# A minibinder interface on a Flavobacterium DUF1493 family protein

The binder covers a surface near the C-terminal end of the target sequence, a DUF1493 family protein from Flavobacterium. Helical segments and their connecting loop present phenylalanines and other nonpolar side chains, flanked by lysines. All structures and binding outcomes described here are computed, and none is measured.

Target sequence: MPLSLGLRDEENERINNQLKKLISLVFVPDGWSDTTADEDLSQIGLSLGKLKGITPDELNNHLKDTGLDWANIELFADFMAELSQKQEFENLKPKAVSLYSFIQMGSKMFSFDITSKIARLKQ

Starting binder: SEEEEEIRRFFESMFQGLEENIAKGRLGPALSEEHLEEMFEELKDLMPEEEQERFREIIEKAREASQ

Folding the sequences together gives this model.
Amino acid sequence: MPLSLGLRDEENERINNQLKKLISLVFVPDGWSDTTADEDLSQIGLSLGKLKGITPDELNNHLKDTGLDWANIELFADFMAELSQKQEFENLKPKAVSLYSFIQMGSKMFSFDITSKIARLKQ
Amino acid sequence: SEEEEEIRRFFESMFQGLEENIAKGRLGPALSEEHLEEMFEELKDLMPEEEQERFREIIEKAREASQ
């Protein structure tokens, strides 16, 4: 990690809050809009359209290169898993599984919680 | 080698985590036979035969605990 952790820590905290908000709004009819989601996603170089087209490997590398910490990468996988329950976004399910696996291999730490999320998503 | 040691530590952490949750009775989808068999197939080429055998023993323990 670069020595500028203070700036990255603050940016990761802001991203964490944005991702929690996005997750909470996915199934709120008056709260969810594609435009608002795209605005939030644009801050990490993404959009709903990009998510549909990106490969799992491209997404994994993008989030790592953007500088998200592992907690935020897990939240992003959680967001994709929630979004994949919508018919339009069903193709995000295998990408979320790939991202969960990427976290464990990249952090070199096994997590039963992440394993449980993978198993639940594959049901 | 250093890579082999890192892989070994990951599998030891995984086995301990799986065994602990079986012992605690946390028998959700993560410990279903179907999911554990999928994990084994995905990971077996990274495991020496001894560790593959241990993984199969964990699958059997999870199956017995779910009966």

The binder's first helix lies against target Lys108, Met109, Phe110 and Phe112. Its loop reaches from target Phe112 to Gln123, and its second helix meets target Ala119 and Lys122. The binder has 67 residues, so numbers above 100 always denote the target. Each design is compared with the parent sequence, the best binder up to that point.

## The first helix and the binder loop

With Phe10Tyr + Asn21His in place, the target is predicted to be engaged far less well than by the parent sequence. Phe10 originally rests against target Lys108, Met109 and Phe110, and Asn21 against Phe112. The swaps add a hydroxyl and an imidazole ring, but the design cannot be placed reliably, so its contacts offer no explanation.

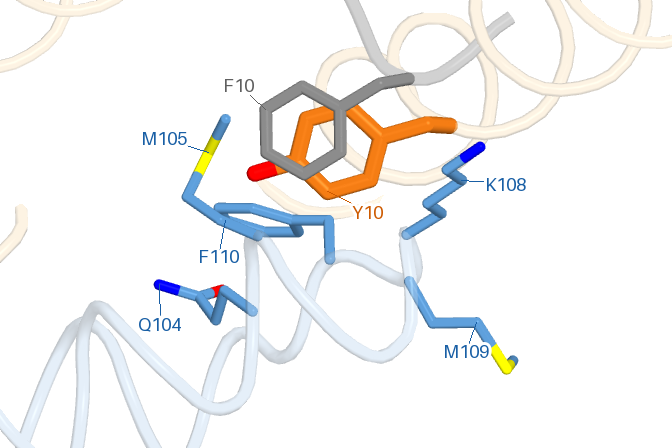
Phe10Tyr, with the old side chain gray, the new one orange, and target residues including Lys108, Met109 and Phe110 blue. Dashes in these pictures mark polar contacts in a single prediction; the text goes by what most predictions agree on, which may be fewer bonds.

The Pro29Glu + Glu42Asp design shows greatly diminished binding in the prediction. In the parent sequence, Pro29 touches target Ala119 and Gln123, and Glu42 forms a salt bridge with Lys122. No dependable complex emerges. Losing proline may loosen the loop, and the shorter aspartate may reach the lysine less easily.

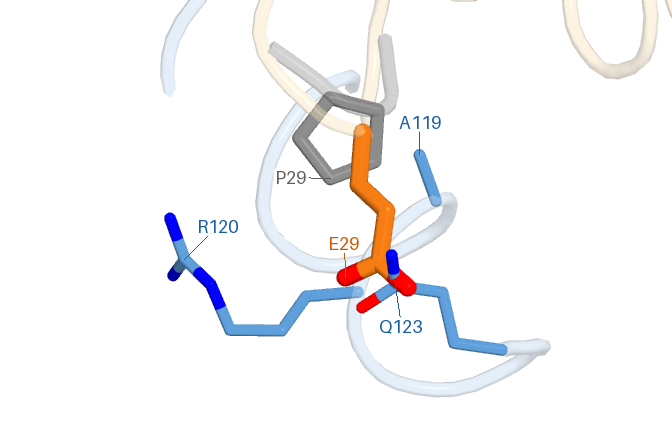
Pro29Glu, overlaid on the parent pose, near target Ala119, Arg120 and Gln123.

## The two helices and the flanking lysines

For His35Phe + Leu46Met, the computed verdict is far better binding. His35 touches only target Ala119, whereas Phe35 spans Thr115, Ile118 and Ala119. Met46 reaches target Met105, where Leu46 has no stable partner. A nonpolar ring and a flexible, unbranched chain plausibly suit these hydrophobic spots, although their contributions cannot be separated here. Both swaps enter the parent sequence.

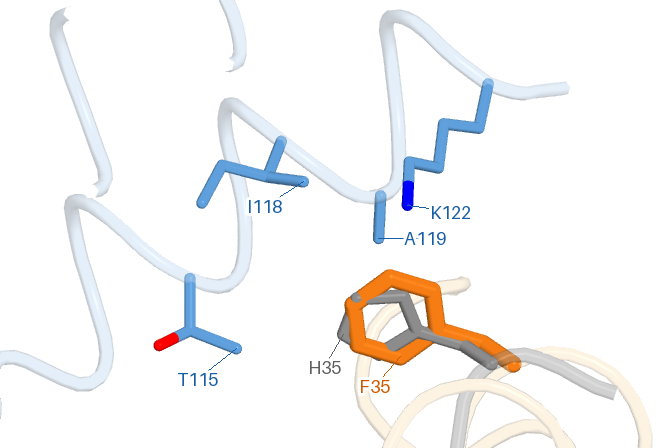
His35Phe beside target Thr115, Ile118, Ala119 and Lys122.

As long as Glu6Tyr + Leu31Gly is included, the binder is expected to fall far short of the parent sequence. The swaps remove an acidic group beside target Lys108 and a nonpolar side chain against Phe112. The resulting arrangement is uncertain, but glycine could both uncover that ring and make the loop more mobile.

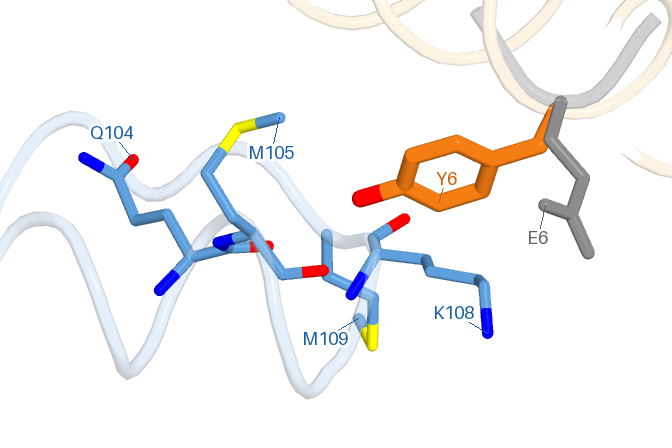
Glu6Tyr, overlaid on the parent pose, near target Gln104, Met105, Lys108 and Met109.

Phe10Tyr + Glu38Gln probably makes no real difference to predicted binding. Tyr10 keeps the partners that Phe10 now has: target Gln104, Met105, Lys108, Met109 and Phe110. Neutral Gln38 gives up a salt bridge and only grazes target Lys122, a loss that Glu42 may cushion. Tyrosine thus appears tolerable in this background, but the parent sequence is retained.

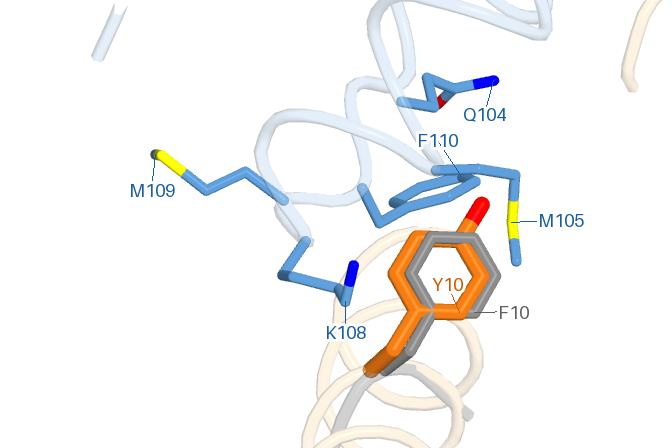
Phe10Tyr among target Gln104, Met105, Lys108, Met109 and Phe110.

With Ala30Arg + Phe35Tyr in place, modelled engagement is far poorer than for the parent sequence. Ala30 sits against target Phe112, Thr115 and Ser116, where a long, charged arginine may not fit. Tyrosine adds a polar group to the ring facing target Ile118. Without a trustworthy pose, neither effect is established.

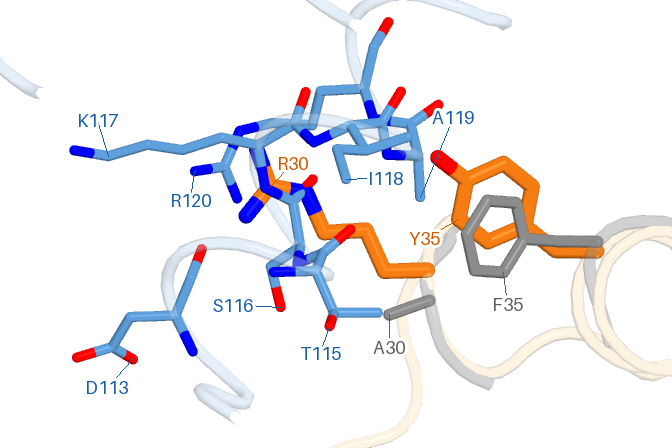
Ala30Arg + Phe35Tyr, overlaid on the parent pose, near target Thr115, Ser116, Ile118 and Ala119.

## The target's aromatic loop and neighboring helix

The Gly17Glu + Asn21His design shows enhanced binding in the prediction. Gly17 only brushes target Phe110 and Phe112, whereas Glu17 settles against Phe110. His21 keeps the contact that asparagine makes with Phe112. Glutamate may help through its methylene groups and greater helix propensity, and histidine through its ring. Although Leu18 loses target Phe110 and Ala30 loses Thr115, both swaps are carried forward.

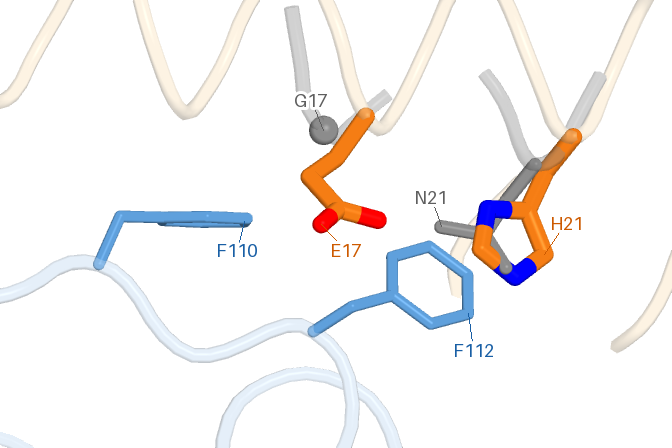
Gly17Glu + Asn21His beside target Phe110 and Phe112.

For Met14Leu + Glu38His, the prediction is far worse binding than the new parent sequence. Met14 lies on target Phe110, and Glu38 pairs with Lys122. Branched leucine may fit the ring less well, and histidine lacks the negative charge, but the design yields no reliable structure in which to check either idea.

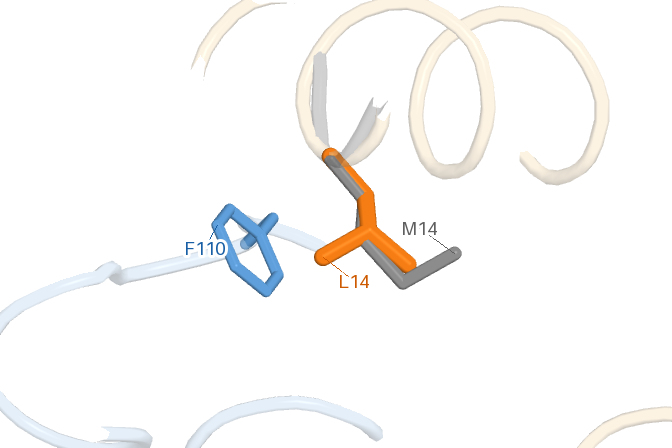
Met14Leu, overlaid on the parent pose, beside target Phe110.

A binder carrying Glu17Leu + Phe35Gln is expected to underperform the parent sequence by a wide margin. Glu17 contacts target Phe110, while Phe35 now covers Thr115, Ile118, Ala119 and Lys122. The new placement is unresolved. Polar glutamine is plausibly a poor substitute for the ring, although Leu17 may also contribute.

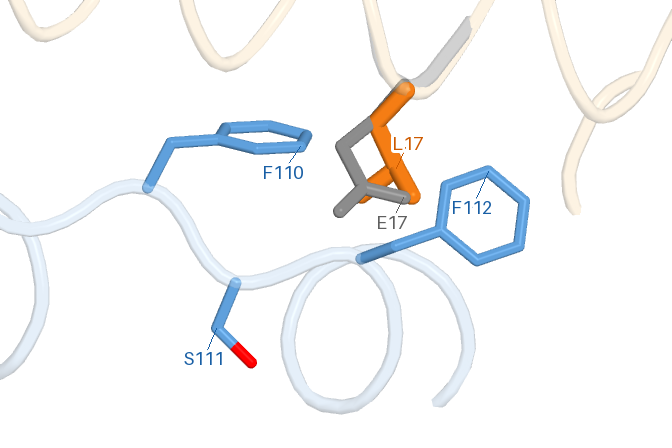
Glu17Leu, overlaid on the parent pose, near target Phe110, Ser111 and Phe112.

Phe35Tyr + Glu38Asp is predicted to impair binding severely. Tyr35 retains target Thr115, Ile118 and Ala119 but loses Lys122, and Asp38 makes no lasting contact, although Ala30 regains Thr115. Aspartate seems too short for the salt bridge. Since the earlier Gln38 design tolerates losing that bridge, the tyrosine hydroxyl may share the responsibility.

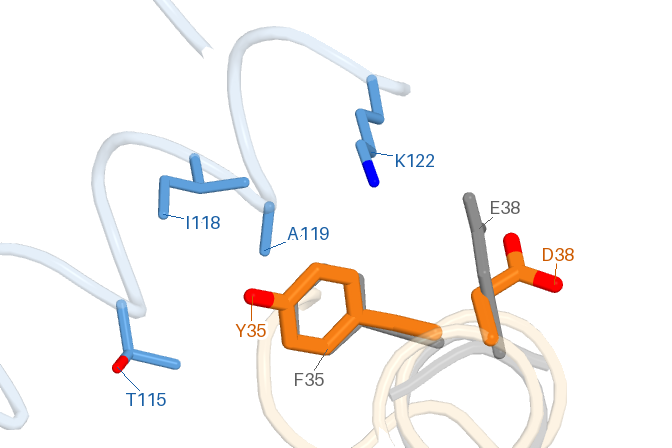
Phe35Tyr + Glu38Asp beside target Thr115, Ile118, Ala119 and Lys122.

With Glu17Asp + Ala30Ile in place, computed engagement is far weaker than for the parent sequence. Aspartate shortens the side chain facing target Phe110 and is less suited to a helix. Isoleucine adds bulk where alanine meets Phe112. Crowding would also fit the Arg30 result, but neither design has a well-defined pose.

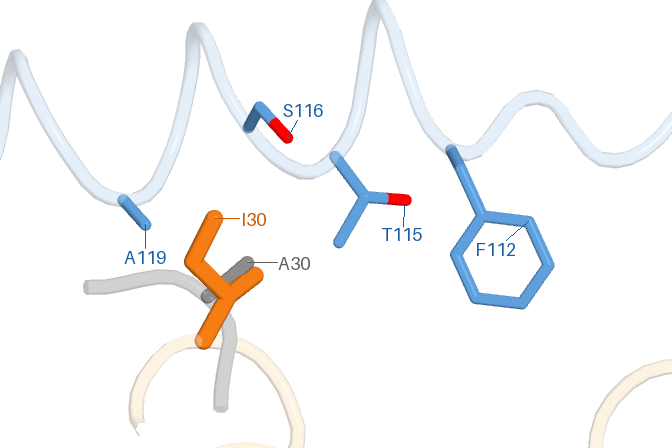
Ala30Ile near target Phe112, Thr115, Ser116 and Ala119.

The His21Asn + Phe35His design, which restores two starting residues, has sharply diminished predicted binding. Asn21 still touches target Phe112, but His35 keeps only Thr115 and Ala119, losing Ile118 and Lys122. Met46 also leaves target Met105, while Ala30 regains Thr115. This pattern suggests that the phenyl ring matters, without isolating it.

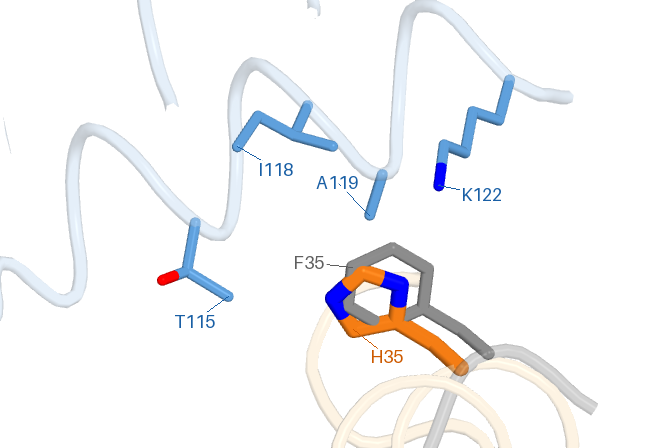
Phe35His beside target Thr115, Ile118, Ala119 and Lys122.

## The patches around target Met105 and Ile118

For Leu18Pro + Met46Gly, the computed result is far worse binding. In the parent sequence, Leu18 meets target Phe112 and Met46 meets Met105. The swaps remove nonpolar surface and put a poor helix former into each helix, which may explain why no convincing complex is obtained.

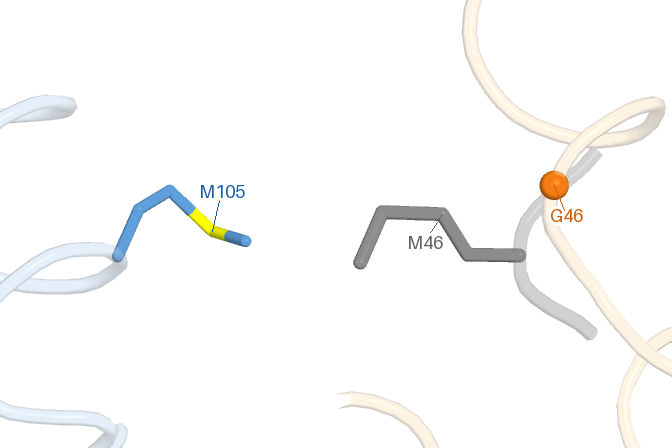
Met46Gly, overlaid on the parent pose, beside target Met105.

When Phe10Ile + Glu17Asn is included, the binder is expected to trail far behind the parent sequence. Isoleucine may be unable to cover the patch that Phe10 occupies between target Gln104 and Phe110. Asparagine offers less reach toward Phe110 than glutamate does. Both readings are tentative because the binding geometry is uncertain.

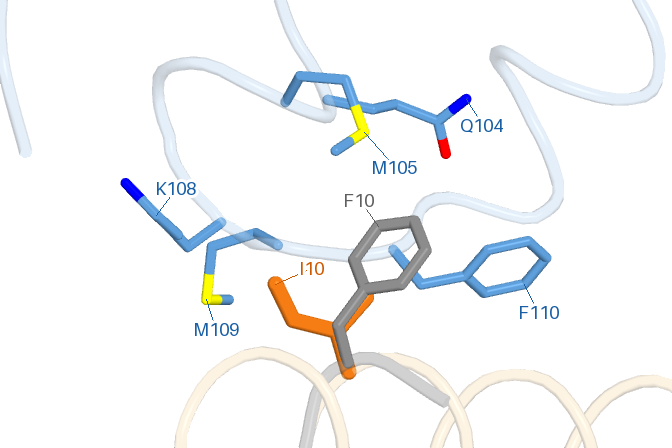
Phe10Ile, overlaid on the parent pose, among target Gln104, Met105, Lys108, Met109 and Phe110.

Phe10Glu + Leu18Phe is predicted to weaken binding greatly. Glu10 keeps only target Met109 and Phe110, while Glu6 loses Lys108 and Glu17 loses Phe110. Phe18 retains target Phe112 and adds Thr115, which binder Met39 also reaches. These gains apparently cannot offset placing a charge in a largely nonpolar patch, although the larger Phe18 may itself shift the fit.

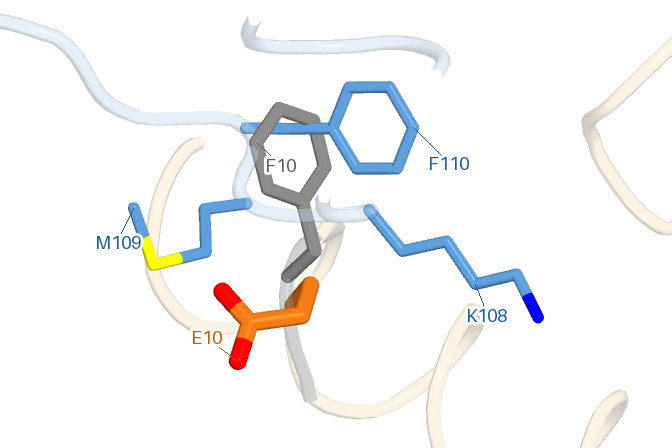
Phe10Glu near target Lys108, Met109 and Phe110, with the parent binder overlaid on the new pose.

With Phe35Arg + Glu38Asp in place, the target is modelled as far less well engaged than by the parent sequence. Arginine replaces the ring on target Ile118 and Ala119 and could repel Lys122, while aspartate shortens one of that lysine's acidic partners. No reliable arrangement is available to confirm this.

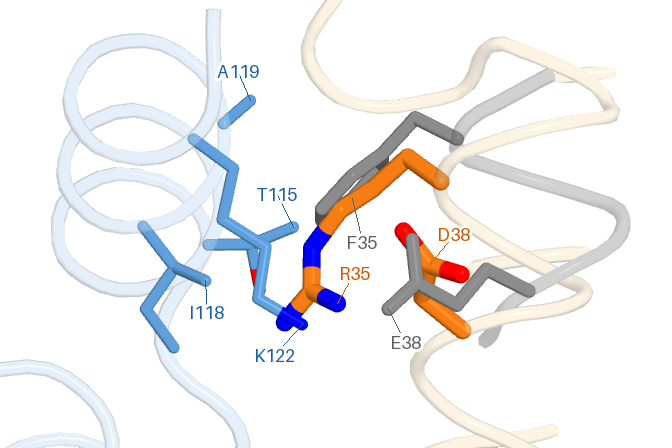
Phe35Arg + Glu38Asp beside target Thr115, Ile118, Ala119 and Lys122.

## The whole interface

The best design carries Gly17Glu + Asn21His + His35Phe + Leu46Met. It has a confidently modelled interface and is predicted to bind far better than the starting binder.

Final binder: SEEEEEIRRFFESMFQELEEHIAKGRLGPALSEEFLEEMFEELKDMMPEEEQERFREIIEKAREASQ

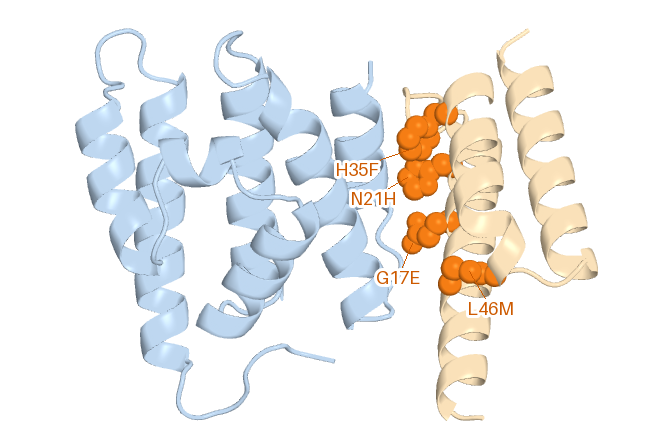
The final complex, with the target pale blue, the binder pale orange, and side chains that differ from the start as orange spheres.

The predictions favor an aromatic ring on each binder helix. Position 10 takes phenylalanine, or in one background tyrosine, against the patch around target Met105 and Met109. Position 35 favors phenylalanine against target Thr115, Ile118 and Ala119, accompanied by Met46 on target Met105. Between these patches, Met14 and Glu17 cover target Phe110, while Leu18, His21, a small Ala30 and Leu31 surround Phe112. At the edges, Glu6 meets target Lys108, Pro29 rests on Ala119 and Gln123, and glutamates at 38 and 42 pair with Lys122, although the charge at 38 appears dispensable.

The predictions disfavor designs with polar or charged replacements at 35, nonaromatic residues at 10, bulk at 30, aspartate in place of the contacting glutamates, or glycine or proline in place of nonpolar contacts. Because every design changes two positions together, these single-residue preferences remain inferences.